# Tuning a minibinder against an HxlR family regulator

The target is an HxlR family transcriptional regulator from Actinomycetes, possibly a single domain of it. Its binding site is mostly helical, mixing hydrophobic and charged side chains.

Target sequence: MGVDLFGNSWLPVIVYMLRDGPMRPGELRAAIGGISQKMLTQTLRRMEQLTLVHRRRYAEAPPRVEYELTEAGRDLLGPIYALGEWVDKHGRAVNAALAGDED

Starting binder, 75 residues: PSLEEKVLKEMAEFFDEIENANKKEILRSLSEFQDRADDLIEKHIEKGGDKKGVEIAELYTLLAALKAIRKLRKQ

The two are predicted to dock like this:
């Protein structure tokens, strides 16, 4: 259930990037820096299917598209931040346990 | 080493790399880690490796992203 929601690791990064308002796909890609266009498009499509983002389309020539968090998407920031704190506190200990105990 | 052990080792190196990194360095390091982890996962699947190892490795990639977000917030 929860693993399905986060289907890939870019999803929480995109939620974080959208925290301050709508962004165009190109702006998201530039802000993240390392995500491929294909992965960004695929992840945004998935997030839209999950109702975590809303696609805004402006009638221009050519049309301008932006993505913004839905209420559900914005509410994910809390859990994302809490899990980040957990990882910060415990991530090294988990790694040390797995790397570690050949004495 | 198992797939999950290889990806965990990469994640640990990533955590060390970002300890004192700026925002751009954090995002670059995250992307590089994700590429390396994806390569390891893809090769594991091509060899007919187990699904449970893939699920654990993918969890580690999520944890790395969460740690990166934590560090970005603190700046």
């Amino acid at each position: 259930m929860g693993v399905d929601l986060f289907g890939n690791s870019w999803l929480p990064v995109i939620v974080y990037m959208l925290r301050d308002g709508p962004m165009r796909p190109g702006e998201l890609r530039a802000a993240i820096g390392g995500i491929s266009q294909k992965m960004l498009t695929q992840t945004l499509r998935r997030m839209e299917q999950l109702t975590l983002v809303h696609r805004r389309r402006y009638a221009e020539a050519p049309p301008r598209v932006e993505y913004e968090l839905t209420e559900a998407g914005r509410d994910l920031l809390g859990p994302i931040y809490a899990l980040g704190e957990w990882v910060d506190k415990h991530g090294r200990a988990v790694n040390a346990a797995l790397a570690g105990d050949e004495d | 080493p198992s797939l999950e052990e290889k990806v965990l080792k990469e994640m640990a190196e990533f955590f060390d790399e970002i300890e004192n990194a700026n925002k751009k360095e954090i995002l670059r390091s995250l992307s590089e880690f994700q590429d390396r982890a994806d390569d390891l996962i893809e090769k594991h699947i091509e060899k007919g490796g187990d699904k449970k190892g893939v699920e654990i490795a993918e969890l580690y990639t999520l944890l790395a992203a969460l740690k990166a977000i934590r560090k970005l917030r603190k700046q």

All structures and binding changes here are computed predictions, not measurements. Each mutant is built on the baseline, the best design so far. Residues belong to the binder unless marked as the target's.

## 1. E5K, Y60M, L63M

Problem: Is this mutant a predicted improvement over the starting baseline?

Solution: Yes, a large one, and it becomes the baseline. In helix 1, Lys5 forms a salt bridge with target Asp103, where Glu5 had no steady contact. In helix 3, Met60 packs against target Asn95, whereas Tyr60 only grazed target Leu98. Met63 keeps leucine's contacts with target Trp86 and Val87 and adds target Gly91 and Asn95. Flexible methionines may fit this surface better, though no mutation can take sole credit.

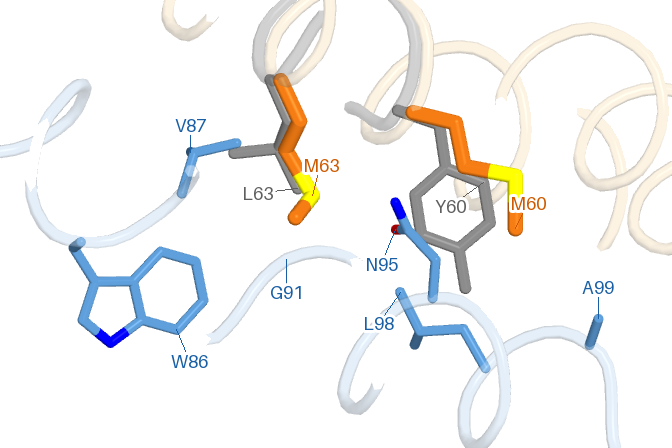
L63M and Y60M near target Trp86, Val87, Asn95 and Leu98, with old side chains gray, new ones orange and target residues blue. These views use one predicted model apiece and draw its polar contacts as dashes; the text follows the consensus of the predictions, so the two can differ.

## 2. M63W, R70H

Problem: State whether this pair is favourable or unfavourable for predicted binding.

Solution: Strongly unfavourable. Trp63 still meets target Trp86 and Val87 but loses target Gly91 and Asn95. In helix 3, the shorter, mostly neutral His70 gives up arginine's salt bridges to target Glu85 and Asp88. Either loss could matter.

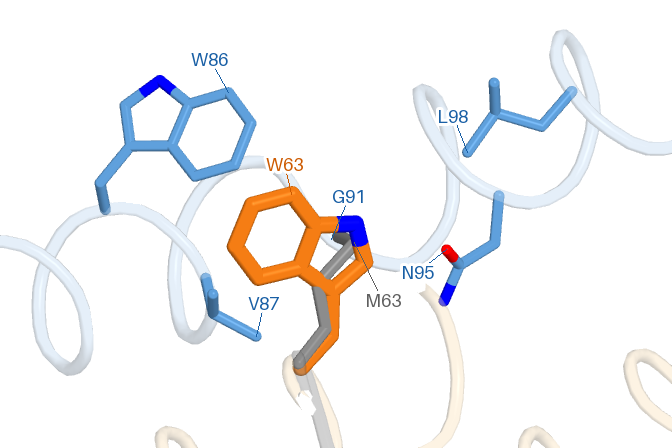
M63W beside target Trp86, Val87, Gly91 and Asn95.

## 3. L30A, I56Y, T61S

Problem: What consequence do these mutations have for binding?

Solution: Predicted binding becomes much weaker. In the baseline, Leu30 in helix 2 rests on target Trp10, while in helix 3 Ile56 meets target Leu98 and Thr61 brushes target Ser9. Alanine may remove useful packing and tyrosine may crowd its site, but the mutant cannot be placed reliably enough to check.

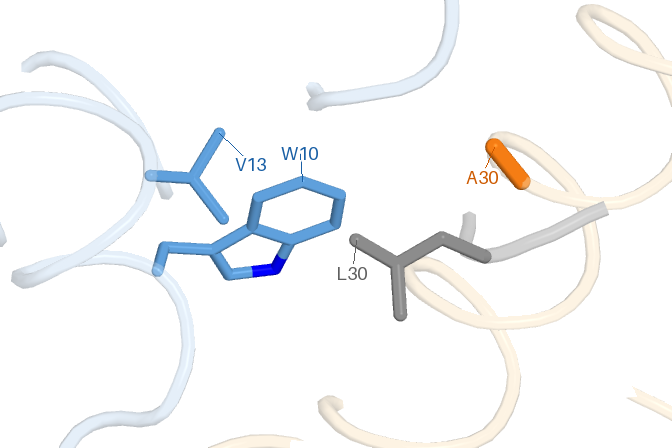
L30A near target Trp10 and Val13, overlaid on the baseline pose.

## 4. E4V, Q34A, L72F

Problem: What is the net effect on binding?

Solution: A large predicted loss. In the baseline, Glu4 in helix 1 touches target Ala99, and Leu72 in helix 3 touches target Tyr16. Gln34 in helix 2 lies against target Trp10 and hydrogen-bonds to target Ser9. An alanine side chain cannot make that bond, although the mutant's uncertain placement leaves the cause open.

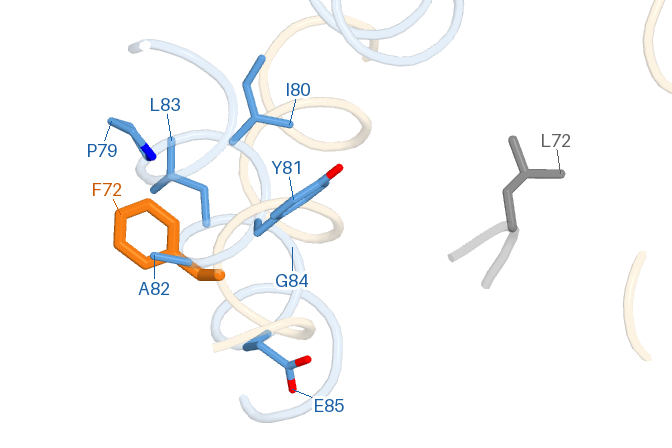
L72F with target Pro79 through Glu85, overlaid on the baseline pose.

## 5. K5H, M60Y, K74H

Problem: Do these mutations cost us anything?

Solution: Yes, predicted binding falls. His5 touches target Ala99 but loses the salt bridge to target Asp103. Restoring Tyr60 trades target Asn95 for target Leu98. At the end of helix 3, His74 hydrogen-bonds to target Glu85 where lysine had no lasting contact, apparently too little to compensate.

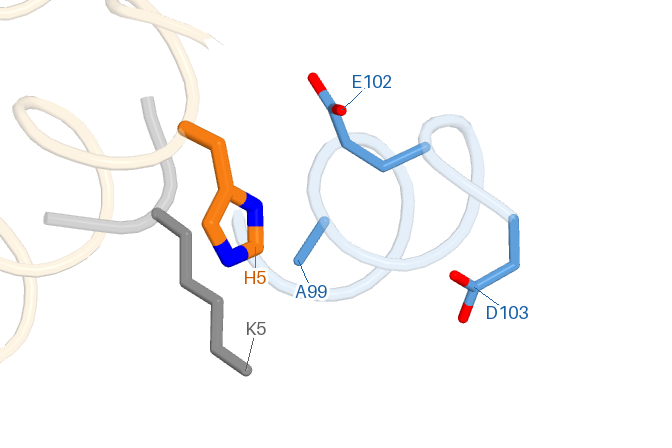
K5H near target Ala99, Glu102 and Asp103.

## 6. K5F, I56V, I69A

Problem: Up, down or flat: where does predicted binding go?

Solution: Sharply down, with no dependable binding pose. Baseline Ile69 in helix 3 nestles among target Pro12, Val13, Tyr16, Ile80 and Tyr81, a hydrophobic pocket that alanine would probably underfill. Phe5 also removes the charge paired with target Asp103, and Val56 offers less bulk to target Leu98.

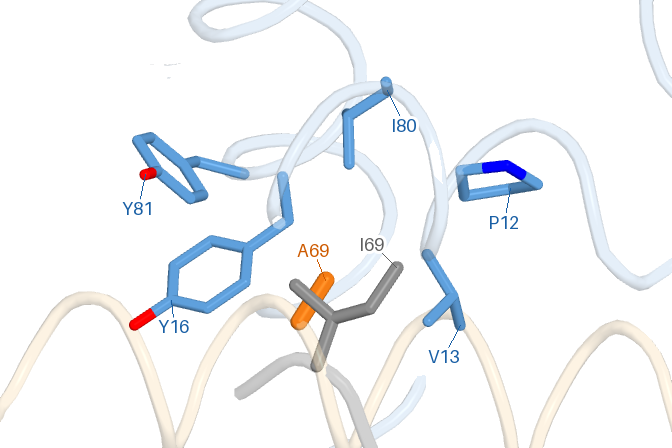
I69A with target Pro12, Val13, Tyr16, Ile80 and Tyr81.

## 7. E4I, R70E, R73K

Problem: Is this mutant expected to bind better than the baseline?

Solution: No, it is a large step backward. Glu70 puts negative charge beside target Glu85 and Asp88, probably turning attraction into repulsion. In helix 3, Lys73 keeps target Tyr81 but loses target Tyr16. New salt bridges, from Lys73 to target Glu85 and Lys71 to target Asp88, do not rescue the mutant, nor does Ile4 reaching target Glu102.

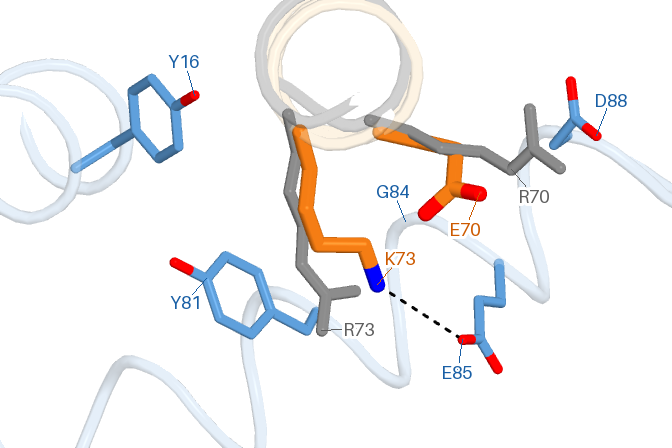
R70E and R73K with target Tyr16, Tyr81, Glu85 and Asp88.

## 8. M11L, S31A

Problem: Is this pair favourable or unfavourable for modelled binding?

Solution: Favourable, and both mutations join the baseline. Leu11 in helix 1 keeps methionine's contact with target Asn95. Ala31 in helix 2 stays against target Trp10 and Gly34, despite losing serine's hydrogen bond to that glycine's backbone. Leu8 gains target Ala96. The contacts explain little, though alanine's preference for helices may help.

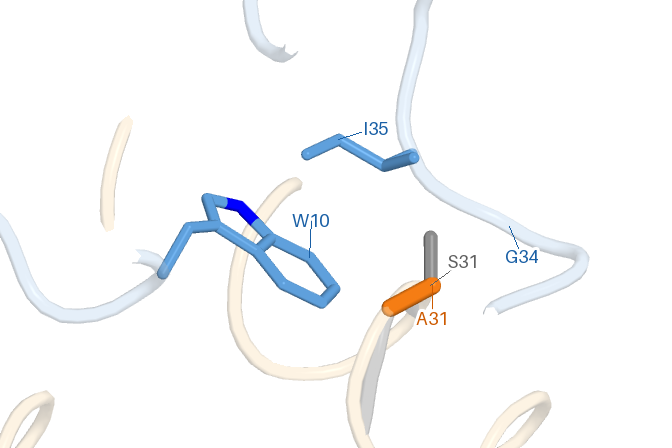
S31A beside target Trp10, Gly34 and Ile35.

## 9. I56F, R73Y

Problem: What do these mutations do to binding?

Solution: It is predicted to become much weaker. Baseline Ile56 contacts target Leu98, and Arg73 lies against target Tyr16 and Tyr81. Rigid rings may fit one or both sites poorly, but the mutant has no trustworthy pose to confirm this.

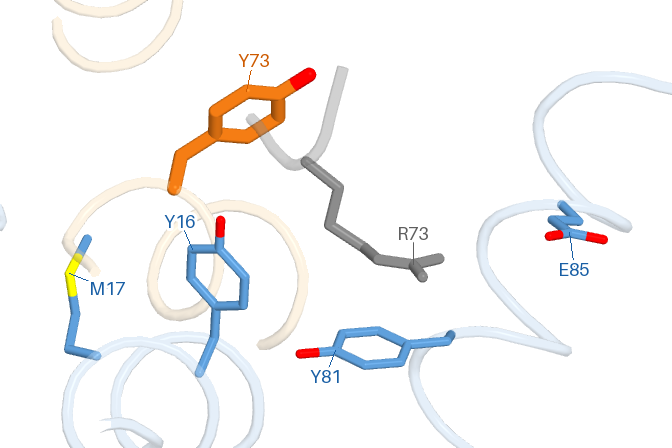
R73Y near target Tyr16, Met17, Tyr81 and Glu85, overlaid on the baseline pose.

## 10. I56M, I69L

Problem: What is the net effect of these two mutations?

Solution: A large loss in predicted binding, with the binder's placement unresolved. Both replacements remain hydrophobic, so isoleucine's branched shape may matter against target Leu98, in the pocket around Ile69, or both.

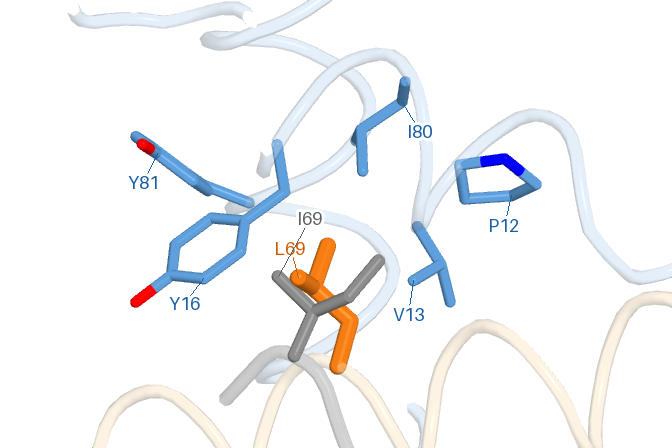
I69L with target Pro12, Val13, Tyr16, Ile80 and Tyr81.

## 11. M60L, K67R

Problem: Does this pair carry a binding cost?

Solution: Yes, modelled binding weakens. Leu60 only skims target Asn95 and Leu98, and Leu11 also loses target Asn95. In helix 3, Arg67 keeps the salt bridge to target Asp88 and adds a hydrogen bond to its backbone, but approaches the positive target Arg92. Looser packing or repulsion may outweigh the gains.

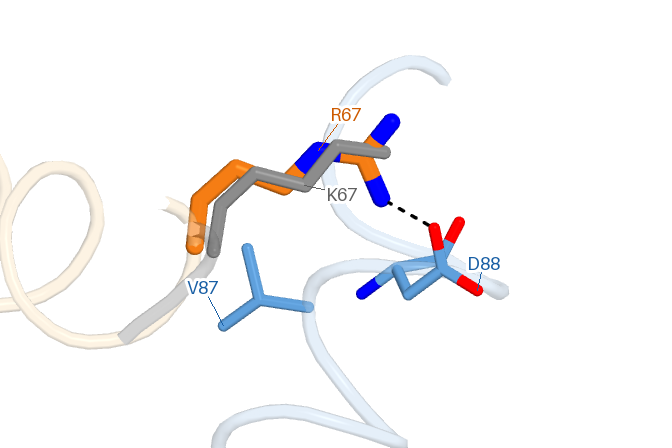
K67R beside target Val87 and Asp88.

## 12. F15Y, L59K

Problem: Is predicted binding up, down or flat?

Solution: Flat, so the baseline stays. Tyr15 in helix 1 rests on target Arg92 as phenylalanine did. In helix 3, Leu59 grazed target Val3 and Leu98, and Lys59 merely grazes target Asp4, suggesting a peripheral position.

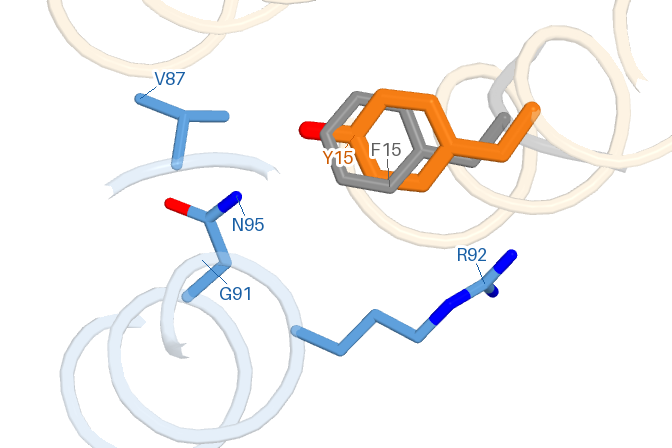
F15Y near target Val87, Gly91, Arg92 and Asn95.

## 13. L62N, R70K

Problem: Does this mutant improve predicted binding?

Solution: No, it is on par and is not kept. In helix 3, Asn62 touches target Ser9 in place of target Met1, Phe6 and Pro12. Lys70 retains contact with target Gly84, Glu85 and Asp88, forming a salt bridge to the last. Positive charge may matter more here than arginine itself.

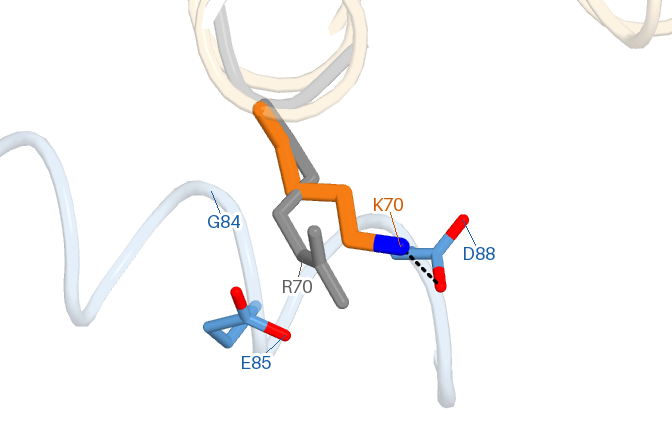
R70K beside target Gly84, Glu85 and Asp88.

## 14. E58S, K67M

Problem: State whether these mutations help or hurt predicted binding.

Solution: Neither; they look neutral, and the baseline stands. Ser58 in helix 3 gives up only a faint contact with target Val3. Met67 still lies against target Val87 and Asp88 but cannot form lysine's salt bridge. Lys71 now pairs with target Asp88, perhaps compensating.

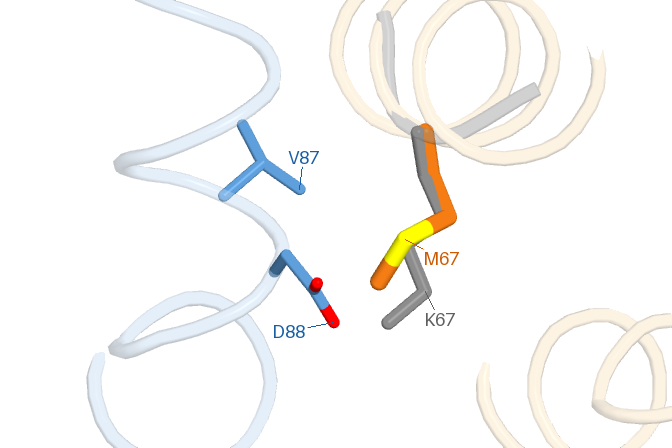
K67M beside target Val87 and Asp88.

## 15. L27M, M63L

Problem: What consequence does this pair have for binding?

Solution: Computed binding becomes much weaker. The binder shifts, so position 27 in helix 2 leaves target Met17 and Ile32, and position 63 leaves target Trp86, Val87 and Asn95. Leu30, Ala31 and Met60 lose contacts too. Leu63 did reach the target in the starting design, so that reversion alone may not explain the shift.

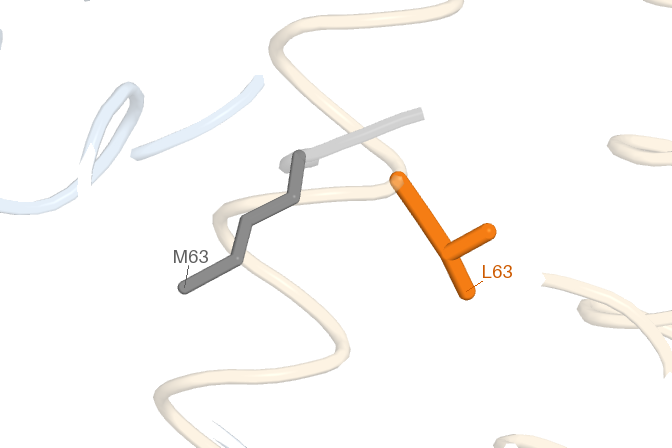
M63L, with the baseline binder overlaid on the mutant's pose.

## 16. A12N, A65S

Problem: What net effect do these mutations have on binding?

Solution: A predicted gain, and both are carried forward. In helix 3, Ala65 simply touched target Ser9, whereas Ser65 hydrogen-bonds to that loop residue's backbone. Position 12 in helix 1 only brushes target Arg92, before and after. The new bond is a plausible cause, though it is not tested alone.

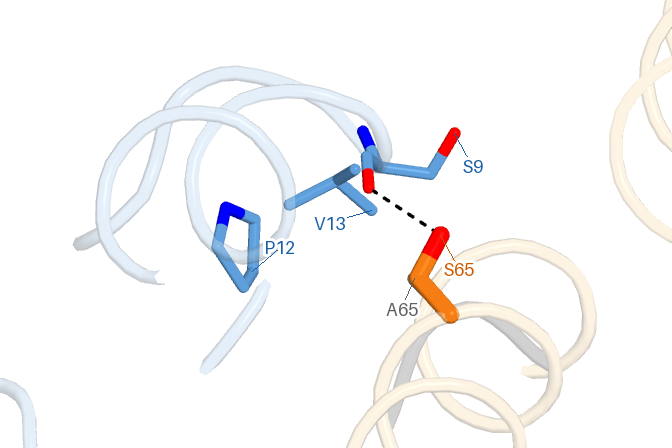
A65S near target Ser9, Pro12 and Val13.

## 17. K5L, L62Y

Problem: Does this mutant cost us any binding?

Solution: No, predicted binding holds, and the baseline stays. Leu5 keeps lysine's current contact, target Ala99, and adds target Asp101. Tyr62 retains target Val3, Phe6 and Pro12, adds target Asn8 and Ser9, and hydrogen-bonds to that asparagine's backbone. The extra contacts bring no evident benefit.

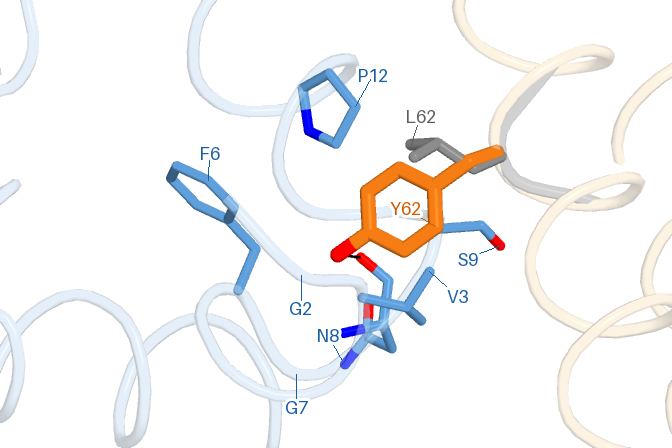
L62Y with target Val3, Phe6, Asn8, Ser9 and Pro12.

## What the target wants

Mutant 16 is the best design, with predicted binding far better than the start. It carries E5K, M11L, A12N, S31A, Y60M, L63M and A65S.

Final sequence: PSLEKKVLKELNEFFDEIENANKKEILRSLAEFQDRADDLIEKHIEKGGDKKGVEIAELMTLMASLKAIRKLRKQ

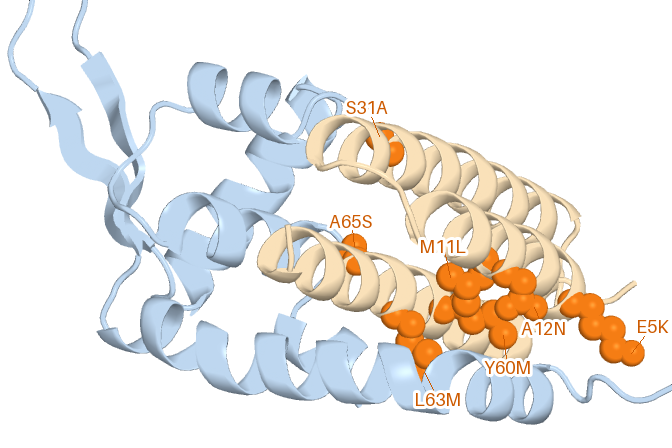
The final complex, with the target pale blue, the binder pale orange and side chains that differ from the start as orange spheres.

The predictions favor an interface carried by helix 3, although grouped mutations make each preference an inference. Ile69 fills the pocket around target Tyr16 and Ile80, Ile56 meets target Leu98, and flexible Met60 and Met63 reach target Asn95. A small hydrogen-bond donor suits position 65, and a positive side chain at 70 complements target Glu85 and Asp88. On helix 2, the favored set is Leu27 against target Met17, with Leu30, a small Ala31 and hydrogen-bonding Gln34 around target Trp10.

Positions 15, 58, 59 and 62 appear to tolerate the replacements tried. The predictions argue against glutamate or histidine at 70, replacing either methionine, reshaping Ile56 or Ile69, replacing Arg73, and trimming Leu30 or Gln34 to alanine.